Target, 8-oxo-dGTP diphosphatase from Thermoactinomycetaceae: MKKITFDQTIREKDISFVVIVCRHSGKWLFCKHKDRNTYESPGGRREENENIWQTAHRELYEESGAIDYDLKMISPYRMDEKCGMLFYADVKKFAVLPDSEIDSVHFFDEIPKELTYPEVQHELVERIKEEIKFDVKGL

Starting minibinder: SEKERRQNREIKRILRKLRSMKGRGKNLAFRFFIRLLKLLVDGEFTDERAEEIIEEARRLLERHFPDEADAFIEFLEELMEVLAQ

This is the structural model for those sequences.
Amino acid sequence: MKKITFDQTIREKDISFVVIVCRHSGKWLFCKHKDRNTYESPGGRREENENIWQTAHRELYEESGAIDYDLKMISPYRMDEKCGMLFYADVKKFAVLPDSEIDSVHFFDEIPKELTYPEVQHELVERIKEEIKFDVKGL
Amino acid sequence: SEKERRQNREIKRILRKLRSMKGRGKNLAFRFFIRLLKLLVDGEFTDERAEEIIEEARRLLERHFPDEADAFIEFLEELMEVLAQ
């Protein structure tokens, strides 16, 4: 089982991918890949000449069709030999889903059981729940 | 409708074109691609609003990526024509 460690000391230059945990209208948003029967958050590898924000904006659109949202950088983390950046998006509006490896976008009141990387996804969601709880109290 | 389906196919083709383009200005062009799409989705698309977005894109692309600007502006103008249908 894959494990992750959140680590604020990870340098941006060493971050190679992003994951965007998303909500829309009070529900969790997950992608279903064309070749799988499991769900995962939007995300993907950093491309040449992108900073981490640019990667997050691109992947969020490409994998969900999102075009109007609030996006927040949450924390870098280690997974095996790679480092990723966790983002949170509260999506307001979508365009038509573009062509990609994603078959469809789904909305859940509670995160689904059929996750591609269940333990990793649960840890990422729990980190986001902490962030959302703080924002509500601090507002 | 058949018109909406054709428009969506053309938007997808244009996105694939952007993904195949090279250059440091690509991410900026992508941001303006999204802004034009948002006008359409919000029901606010007009020639005037789209042209304002294109002119903003031109200023920024010419300032920051002058050698690449013409290619990315042609791309954004192609998108504008598709969205205006």
């Amino acid at each position: 089982m894959k494990k992750i460690t959140f680590d604020q000391t990870i340098r941006e230059k060493d971050i190679s991918f992003v994951v965007i945990v998303c909500r829309h209208s009070g529900k969790w948003l997950f992608c279903k890949h064309k070749d799988r029967n499991t769900y995962e958050s939007p995300g993907g590898r950093r491309e040449e000449n992108e900073n981490i924000w640019q990667t997050a904006h691109r992947e969020l659109y490409e994998e969900s069709g999102a075009i109007d949202y609030d996006l927040k950088m949450i924390s870098p983390y280690r997974m095996d030999e790679k480092c990723g950046m966790l983002f949170y998006a509260d999506v307001k509006k979508f365009a038509v889903l573009p062509d990609s490896e994603i078959d469809s976008v789904h909305f859940f009141d509670e995160i689904p059981k059929e996750l591609t990387y269940p333990e990793v996804q649960h840890e990422l969601v729990e980190r986001i729940k902490e962030e959302i709880k703080f924002d509500v109290k601090g507002l | 409708s058949e018109k909406e389906r054709r428009q969506n196919r053309e938007i997808k083709r244009i996105l694939r074109k952007l993904r195949s383009m090279k250059g440091r200005g690509k991410n900026l062009a992508f941001r303006f691609f999204i802004r034009l799409l948002k006008l359409l989705v919000d029901g606010e698309f007009t020639d005037e609003r789209a042209e304002e977005i294109i002119e903003e894109a031109r200023r920024l692309l010419e300032r920051h990526f002058p050698d690449e600007a013409d290619a990315f502006i042609e791309f954004l103008e192609e998108l504008m024509e598709v969205l205006a249908q």

All structures and binding effects below are computed, and however plausible, none has been measured.

## Variant 1

The binder's loop residue Arg24 makes no steady contact with the target. Is p.Arg24Glu tolerated without loss of affinity?

Prediction: Yes, affinity is about unchanged. Glu24 also stays free of the target, which probably explains why reversing the charge matters little. The starting design remains the running best.

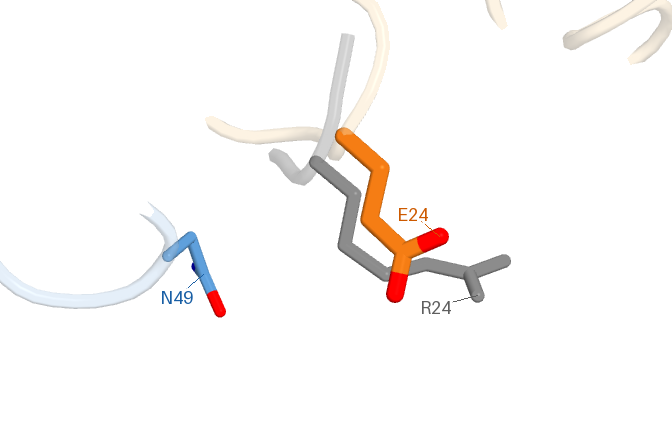
p.Arg24Glu near target Asn49, with the old side chain gray, the new one orange and target residues blue. Throughout, dashed lines are the polar contacts of just the one model drawn; the discussion ignores those that don't recur across predictions.

## Variant 2

On binder helix 2, Lys38 lies against target Ile67 and Asp68, and Asp42 forms a salt bridge with target Lys93. Should p.Lys38His + p.Asp42Glu be considered a gain-of-binding variant?

Prediction: No, it loses heavily, and no reliable complex emerges. Histidine has less reach than lysine and glutamate is longer than aspartate, so either could upset the fit. Neither swap is kept.

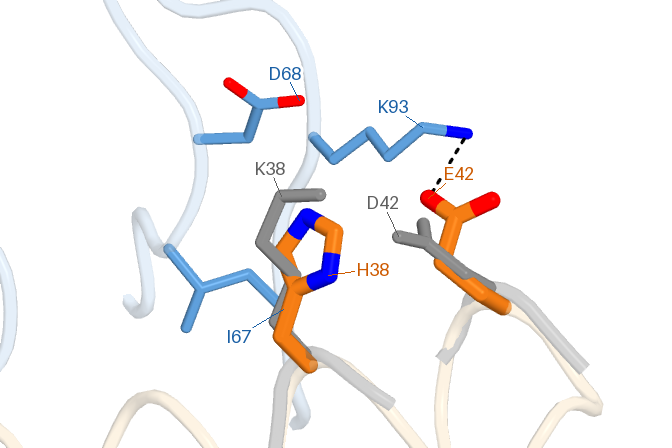
p.Lys38His + p.Asp42Glu with target Ile67, Asp68 and Lys93.

## Variant 3

Also on helix 2, Leu37 touches target Tyr61, and Val41 touches target Ile67 and Ala95. Is binding lower or higher after p.Leu37Ile + p.Val41Ile?

Prediction: Much lower, with no dependable pose. Both positions stay hydrophobic, which suggests that shape matters here, though the two effects cannot be separated. The pair is dropped.

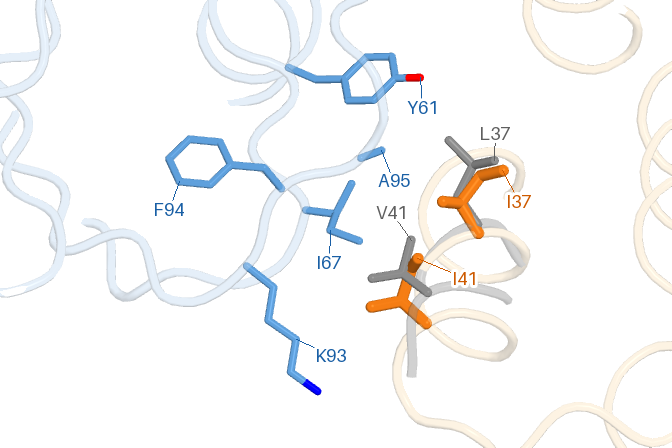
p.Leu37Ile + p.Val41Ile with target Tyr61, Ile67, Lys93, Phe94 and Ala95.

## Variant 4

Binder Asp42 pairs with the positive charge of target Lys93. Is p.Asp42Gln harmful or helpful?

Prediction: Harmful, apparently. Gln42 still touches Lys93, but a neutral amide cannot form the salt bridge. A new bridge from binder Lys38 to target Asp68 does not seem to compensate, so Asp42 stays.

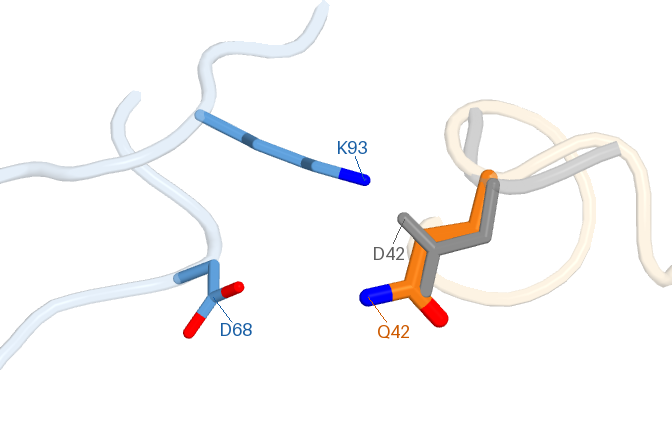
p.Asp42Gln with target Asp68 and Lys93.

## Variant 5

Binder Arg24 has no steady partner, while Lys38 rests on target Ile67 and Asp68. Would the binder bind better or worse after p.Arg24Leu + p.Lys38Asn?

Prediction: Worse. Leu24 meets target Asn49, and Asn38 hydrogen-bonds to target Lys93 and the Ile67 backbone. However, the Asp68 contact disappears, as does binder Asn27's hydrogen bond to the Asn49 backbone. These losses may outweigh the gains, and both swaps are discarded.

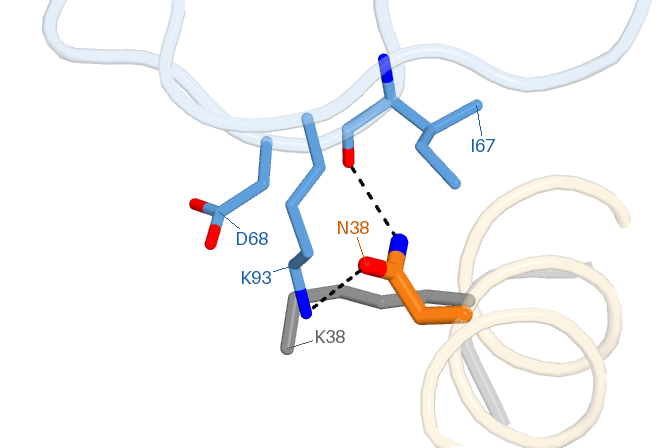
p.Lys38Asn with target Ile67, Asp68 and Lys93.

## Variant 6

Phe33, on binder helix 2, leans on target Tyr61. Is p.Phe33Val tolerated without loss of affinity?

Prediction: Yes, with little change. Val33 no longer reaches the target, and helix 1 trades contacts: Ile11 gains target Val96, for example, while Lys12 loses its salt bridge to target Asp99. The phenyl ring seems dispensable, but the running best stands.

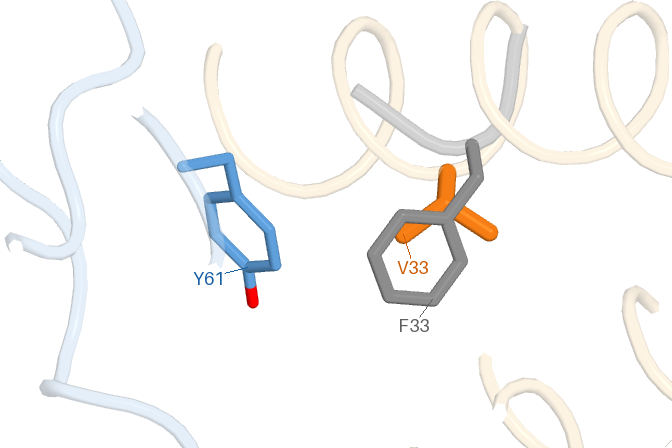
p.Phe33Val with target Tyr61.

## Variant 7

Early in binder helix 2, Asn27 touches target Gln54 and hydrogen-bonds to the backbone of target Asn49. Should p.Asn27Ser be considered a gain-of-binding variant?

Prediction: No, it loses binding. Ser27 keeps the Gln54 contact but seems too short for the hydrogen bond, and it offers nothing in exchange. Asn27 is retained.

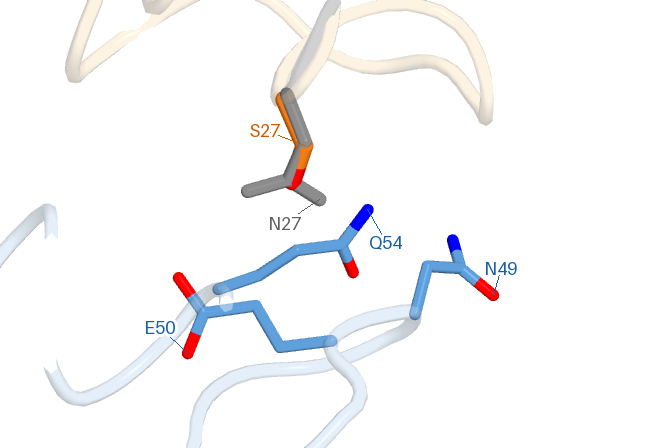
p.Asn27Ser with target Asn49, Glu50 and Gln54.

## Variant 8

Phe30, on binder helix 2, covers target Arg58 and Tyr61. Is binding lower or higher after p.Phe30Asp?

Prediction: Far lower, with no trustworthy docking. A small, charged side chain probably cannot replace the ring's broad surface, even with a positive arginine nearby. The swap is rejected.

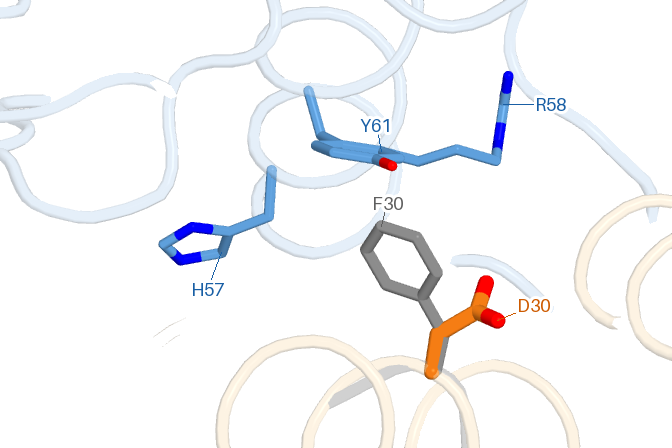
p.Phe30Asp laid onto the earlier design's pose, with target His57, Arg58 and Tyr61.

## Variant 9

Binder Asn27 contacts target Gln54 and the Asn49 backbone, and Phe33 contacts target Tyr61. Is p.Asn27Pro + p.Phe33Tyr harmful or helpful?

Prediction: Very helpful, apparently. Pro27 keeps Gln54 but gives up the hydrogen bond, while Tyr33 both touches Tyr61 and hydrogen-bonds to it. Binder Arg24 now reaches Asn49, and Arg19 loses its salt bridge to target Glu47 but escapes the like charge of target Arg58.

Proline may steady the start of the helix, and the new hydroxyl may secure the ring, but neither swap can be credited alone. Both enter the new running best.

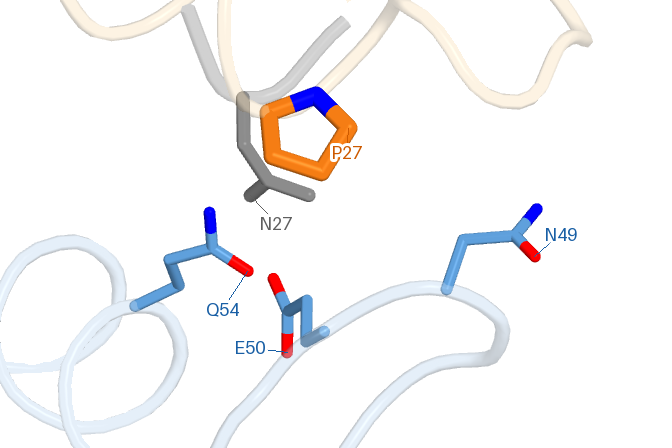
p.Asn27Pro with target Asn49, Glu50 and Gln54.

## Variant 10

Binder Val41 now rests on target Ala95. Would the binder bind better or worse after p.Val41Thr?

Prediction: Much worse, with no convincing complex. Threonine has nearly valine's shape, so the likely cost is placing a hydroxyl against a nonpolar patch. Val41 stays.

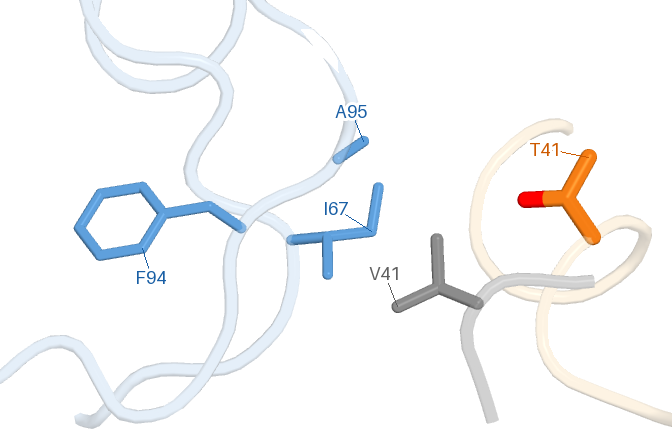
p.Val41Thr laid onto the earlier design's pose, with target Ile67, Phe94 and Ala95.

## Variant 11

Glu10, on binder helix 1, has no lasting target contact. Is p.Glu10Gln tolerated without loss of affinity?

Prediction: Yes, affinity holds about level. Gln10 is equally uninvolved, so this charge appears unimportant to the interface. The running best is unchanged.

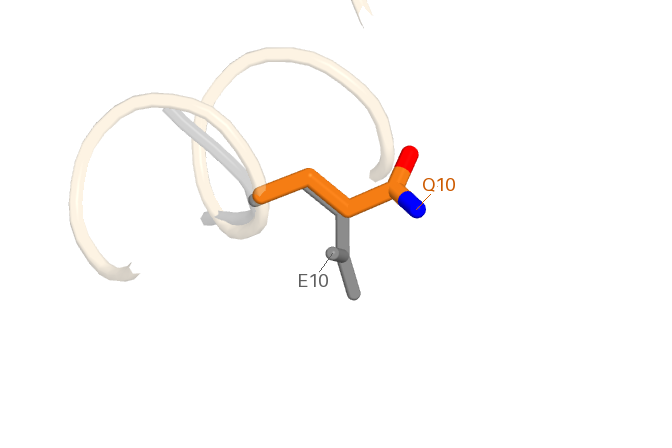
p.Glu10Gln, with no target residue close enough to draw.

## Variant 12

Leu15, on binder helix 1, sits against target Tyr61 and Pro98. Should p.Leu15Tyr be considered a gain-of-binding variant?

Prediction: Yes, it gains binding. Tyr15 keeps Tyr61 and exchanges Pro98 for target Glu62, which it touches and hydrogen-bonds to. Binder Ile11 also picks up target Val96, and Phe30 picks up target His57. The larger aromatic side chain probably fills this space better, and it joins the running best.

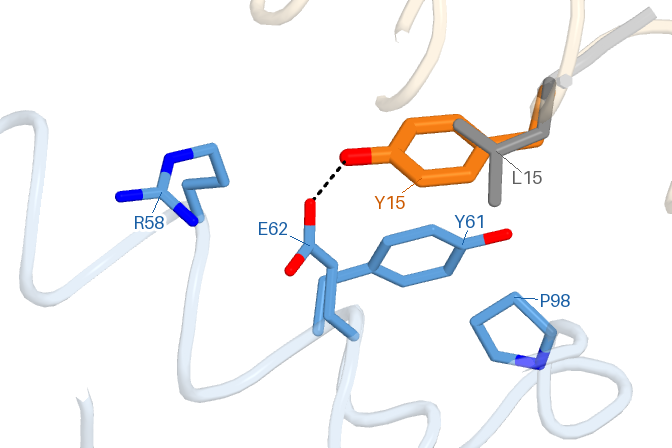
p.Leu15Tyr with target Arg58, Tyr61, Glu62 and Pro98.

## Variant 13

Binder Phe30 now spans target His57, Arg58 and Tyr61. Is binding lower or higher after p.Phe30Glu?

Prediction: Lower. Glu30 touches only Arg58, without a salt bridge. Binder Tyr15 also loses its hydrogen bond to target Glu62, and Lys12 its bridge to target Asp99. As with aspartate, an acid seems a poor substitute for the ring, so Phe30 remains.

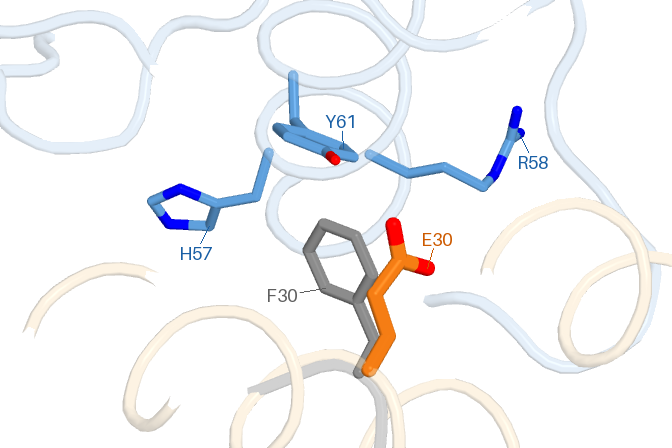
p.Phe30Glu with target His57, Arg58 and Tyr61.

## Variant 14

Binder Tyr15 lies against target Tyr61 and hydrogen-bonds to target Glu62. Is p.Tyr15Trp harmful or helpful?

Prediction: Neither, apparently. Trp15 touches both residues and adds target Pro98, but the hydrogen bond goes, along with the bridge from binder Lys12 to target Asp99. Aromatic bulk may therefore matter more than the hydroxyl. The running best keeps Tyr15.

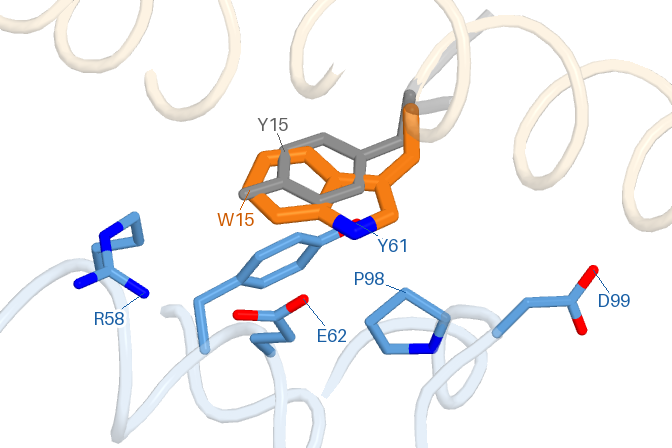
p.Tyr15Trp with target Arg58, Tyr61, Glu62, Pro98 and Asp99.

## Variant 15

On binder helix 1, Arg16 forms a salt bridge with target Asp99, and Arg19 only grazes target Glu62. Would the binder bind better or worse after p.Arg16His + p.Arg19Leu?

Prediction: Worse. His16 has no steady partner, and Leu19 merely brushes Glu62. Removing two positive charges beside this acidic surface is a plausible cause, though each swap's share is unknown. Both arginines stay.

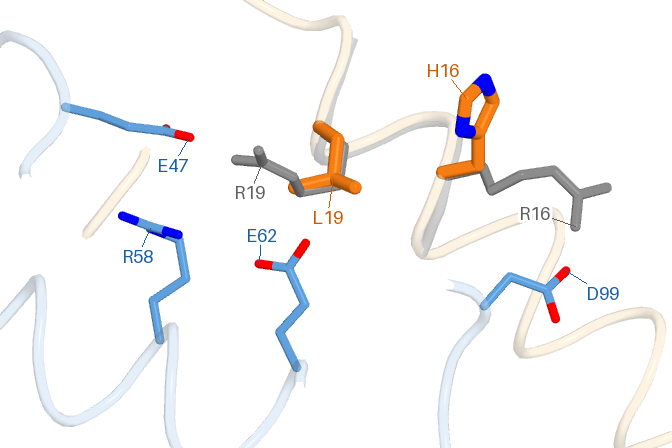
p.Arg16His + p.Arg19Leu with target Glu47, Arg58, Glu62 and Asp99.

## Variant 16

Binder Arg16 and Lys12 both form salt bridges with target Asp99. Is p.Arg16Asn tolerated without loss of affinity?

Prediction: Yes, affinity is much the same. Both bridges vanish, but Asn16 hydrogen-bonds to Asp99, so a neutral polar partner may suffice. The swap is not carried forward.

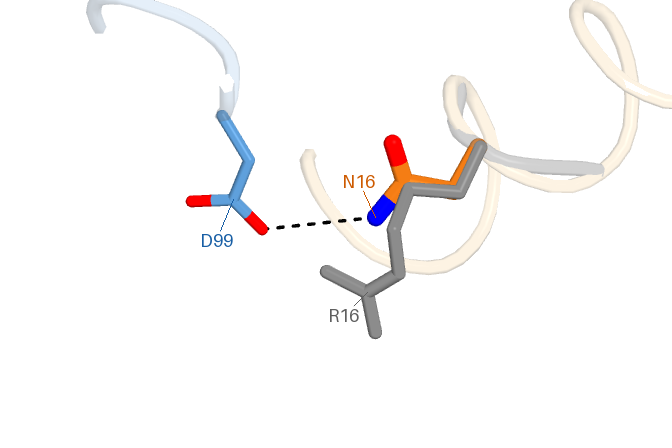
p.Arg16Asn with target Asp99.

## Variant 17

Binder Leu37 presses against target Tyr61. Should p.Leu37Ala be considered a gain-of-binding variant?

Prediction: No, it loses a great deal, and the pose becomes uncertain. Alanine probably leaves a gap beside Tyr61. Together with the earlier variant containing Ile37, this suggests that leucine's size and shape both count. Leu37 is kept.

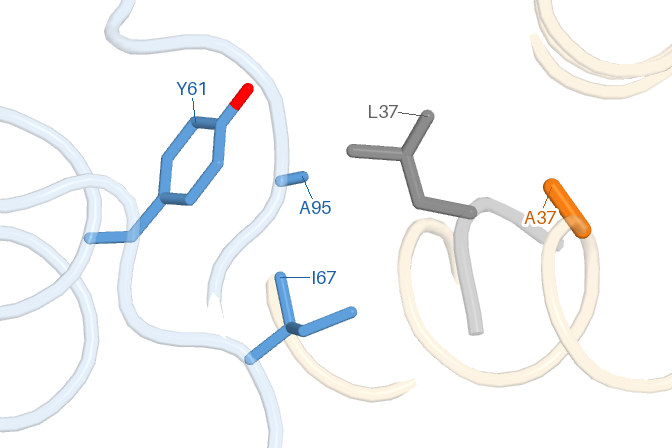
p.Leu37Ala laid onto the earlier design's pose, with target Tyr61, Ile67 and Ala95.

## Variant 18

Binder Lys12 forms a salt bridge with target Asp99, and Phe30 covers target His57, Arg58 and Tyr61. Is binding lower or higher after p.Lys12Ser + p.Phe30Leu?

Prediction: Lower. Ser12 only skims target Pro98 and Asp99, Leu30 reaches just Arg58, and binder Ile11 loses target Val96. Other variants shed the Lys12 bridge without penalty, so the missing ring is the likelier cause, though it is not isolated here. Neither swap is adopted.

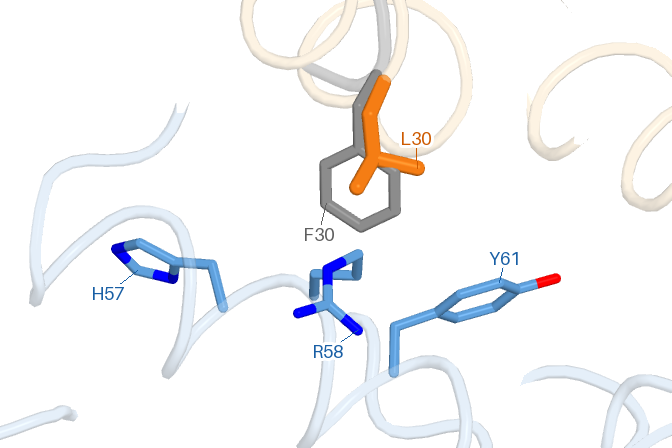
p.Phe30Leu with target His57, Arg58 and Tyr61.

## What this target wants

The best design overall is variant 12, carrying p.Leu15Tyr + p.Asn27Pro + p.Phe33Tyr. It has a confidently modelled interface and is predicted to bind far better than the start.

Final sequence: SEKERRQNREIKRIYRKLRSMKGRGKPLAFRFYIRLLKLLVDGEFTDERAEEIIEEARRLLERHFPDEADAFIEFLEELMEVLAQ

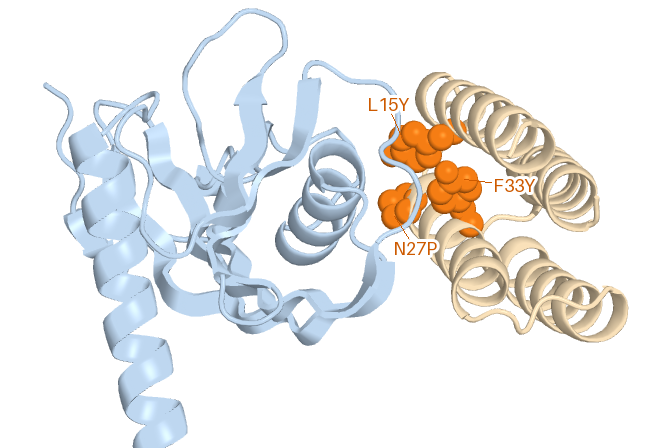
The final complex, with the target pale blue, the binder pale orange and side chains that differ from the start as orange spheres.

The predictions favor a binder that surrounds target Tyr61 with aromatic and hydrophobic side chains: tyrosine or tryptophan at 15, phenylalanine at 30, and leucine at 37, with Ile34 alongside. Val41 extends this surface to target Ile67 and Ala95. Pro27 and Tyr33 are favored as a pair.

At the edges, the predictions favor binder Asp42 opposite target Lys93, Lys38 beside target Asp68, and arginine or asparagine at 16 facing target Asp99. Binder positions 10 and 24 tolerate the charge changes tried.

They argue against acids at binder position 30, a small residue at 37, a polar one at 41, serine at 27, glutamine at 42, and removing both arginines at 16 and 19. Even conservative swaps between positions 37 and 42 are predicted to be costly.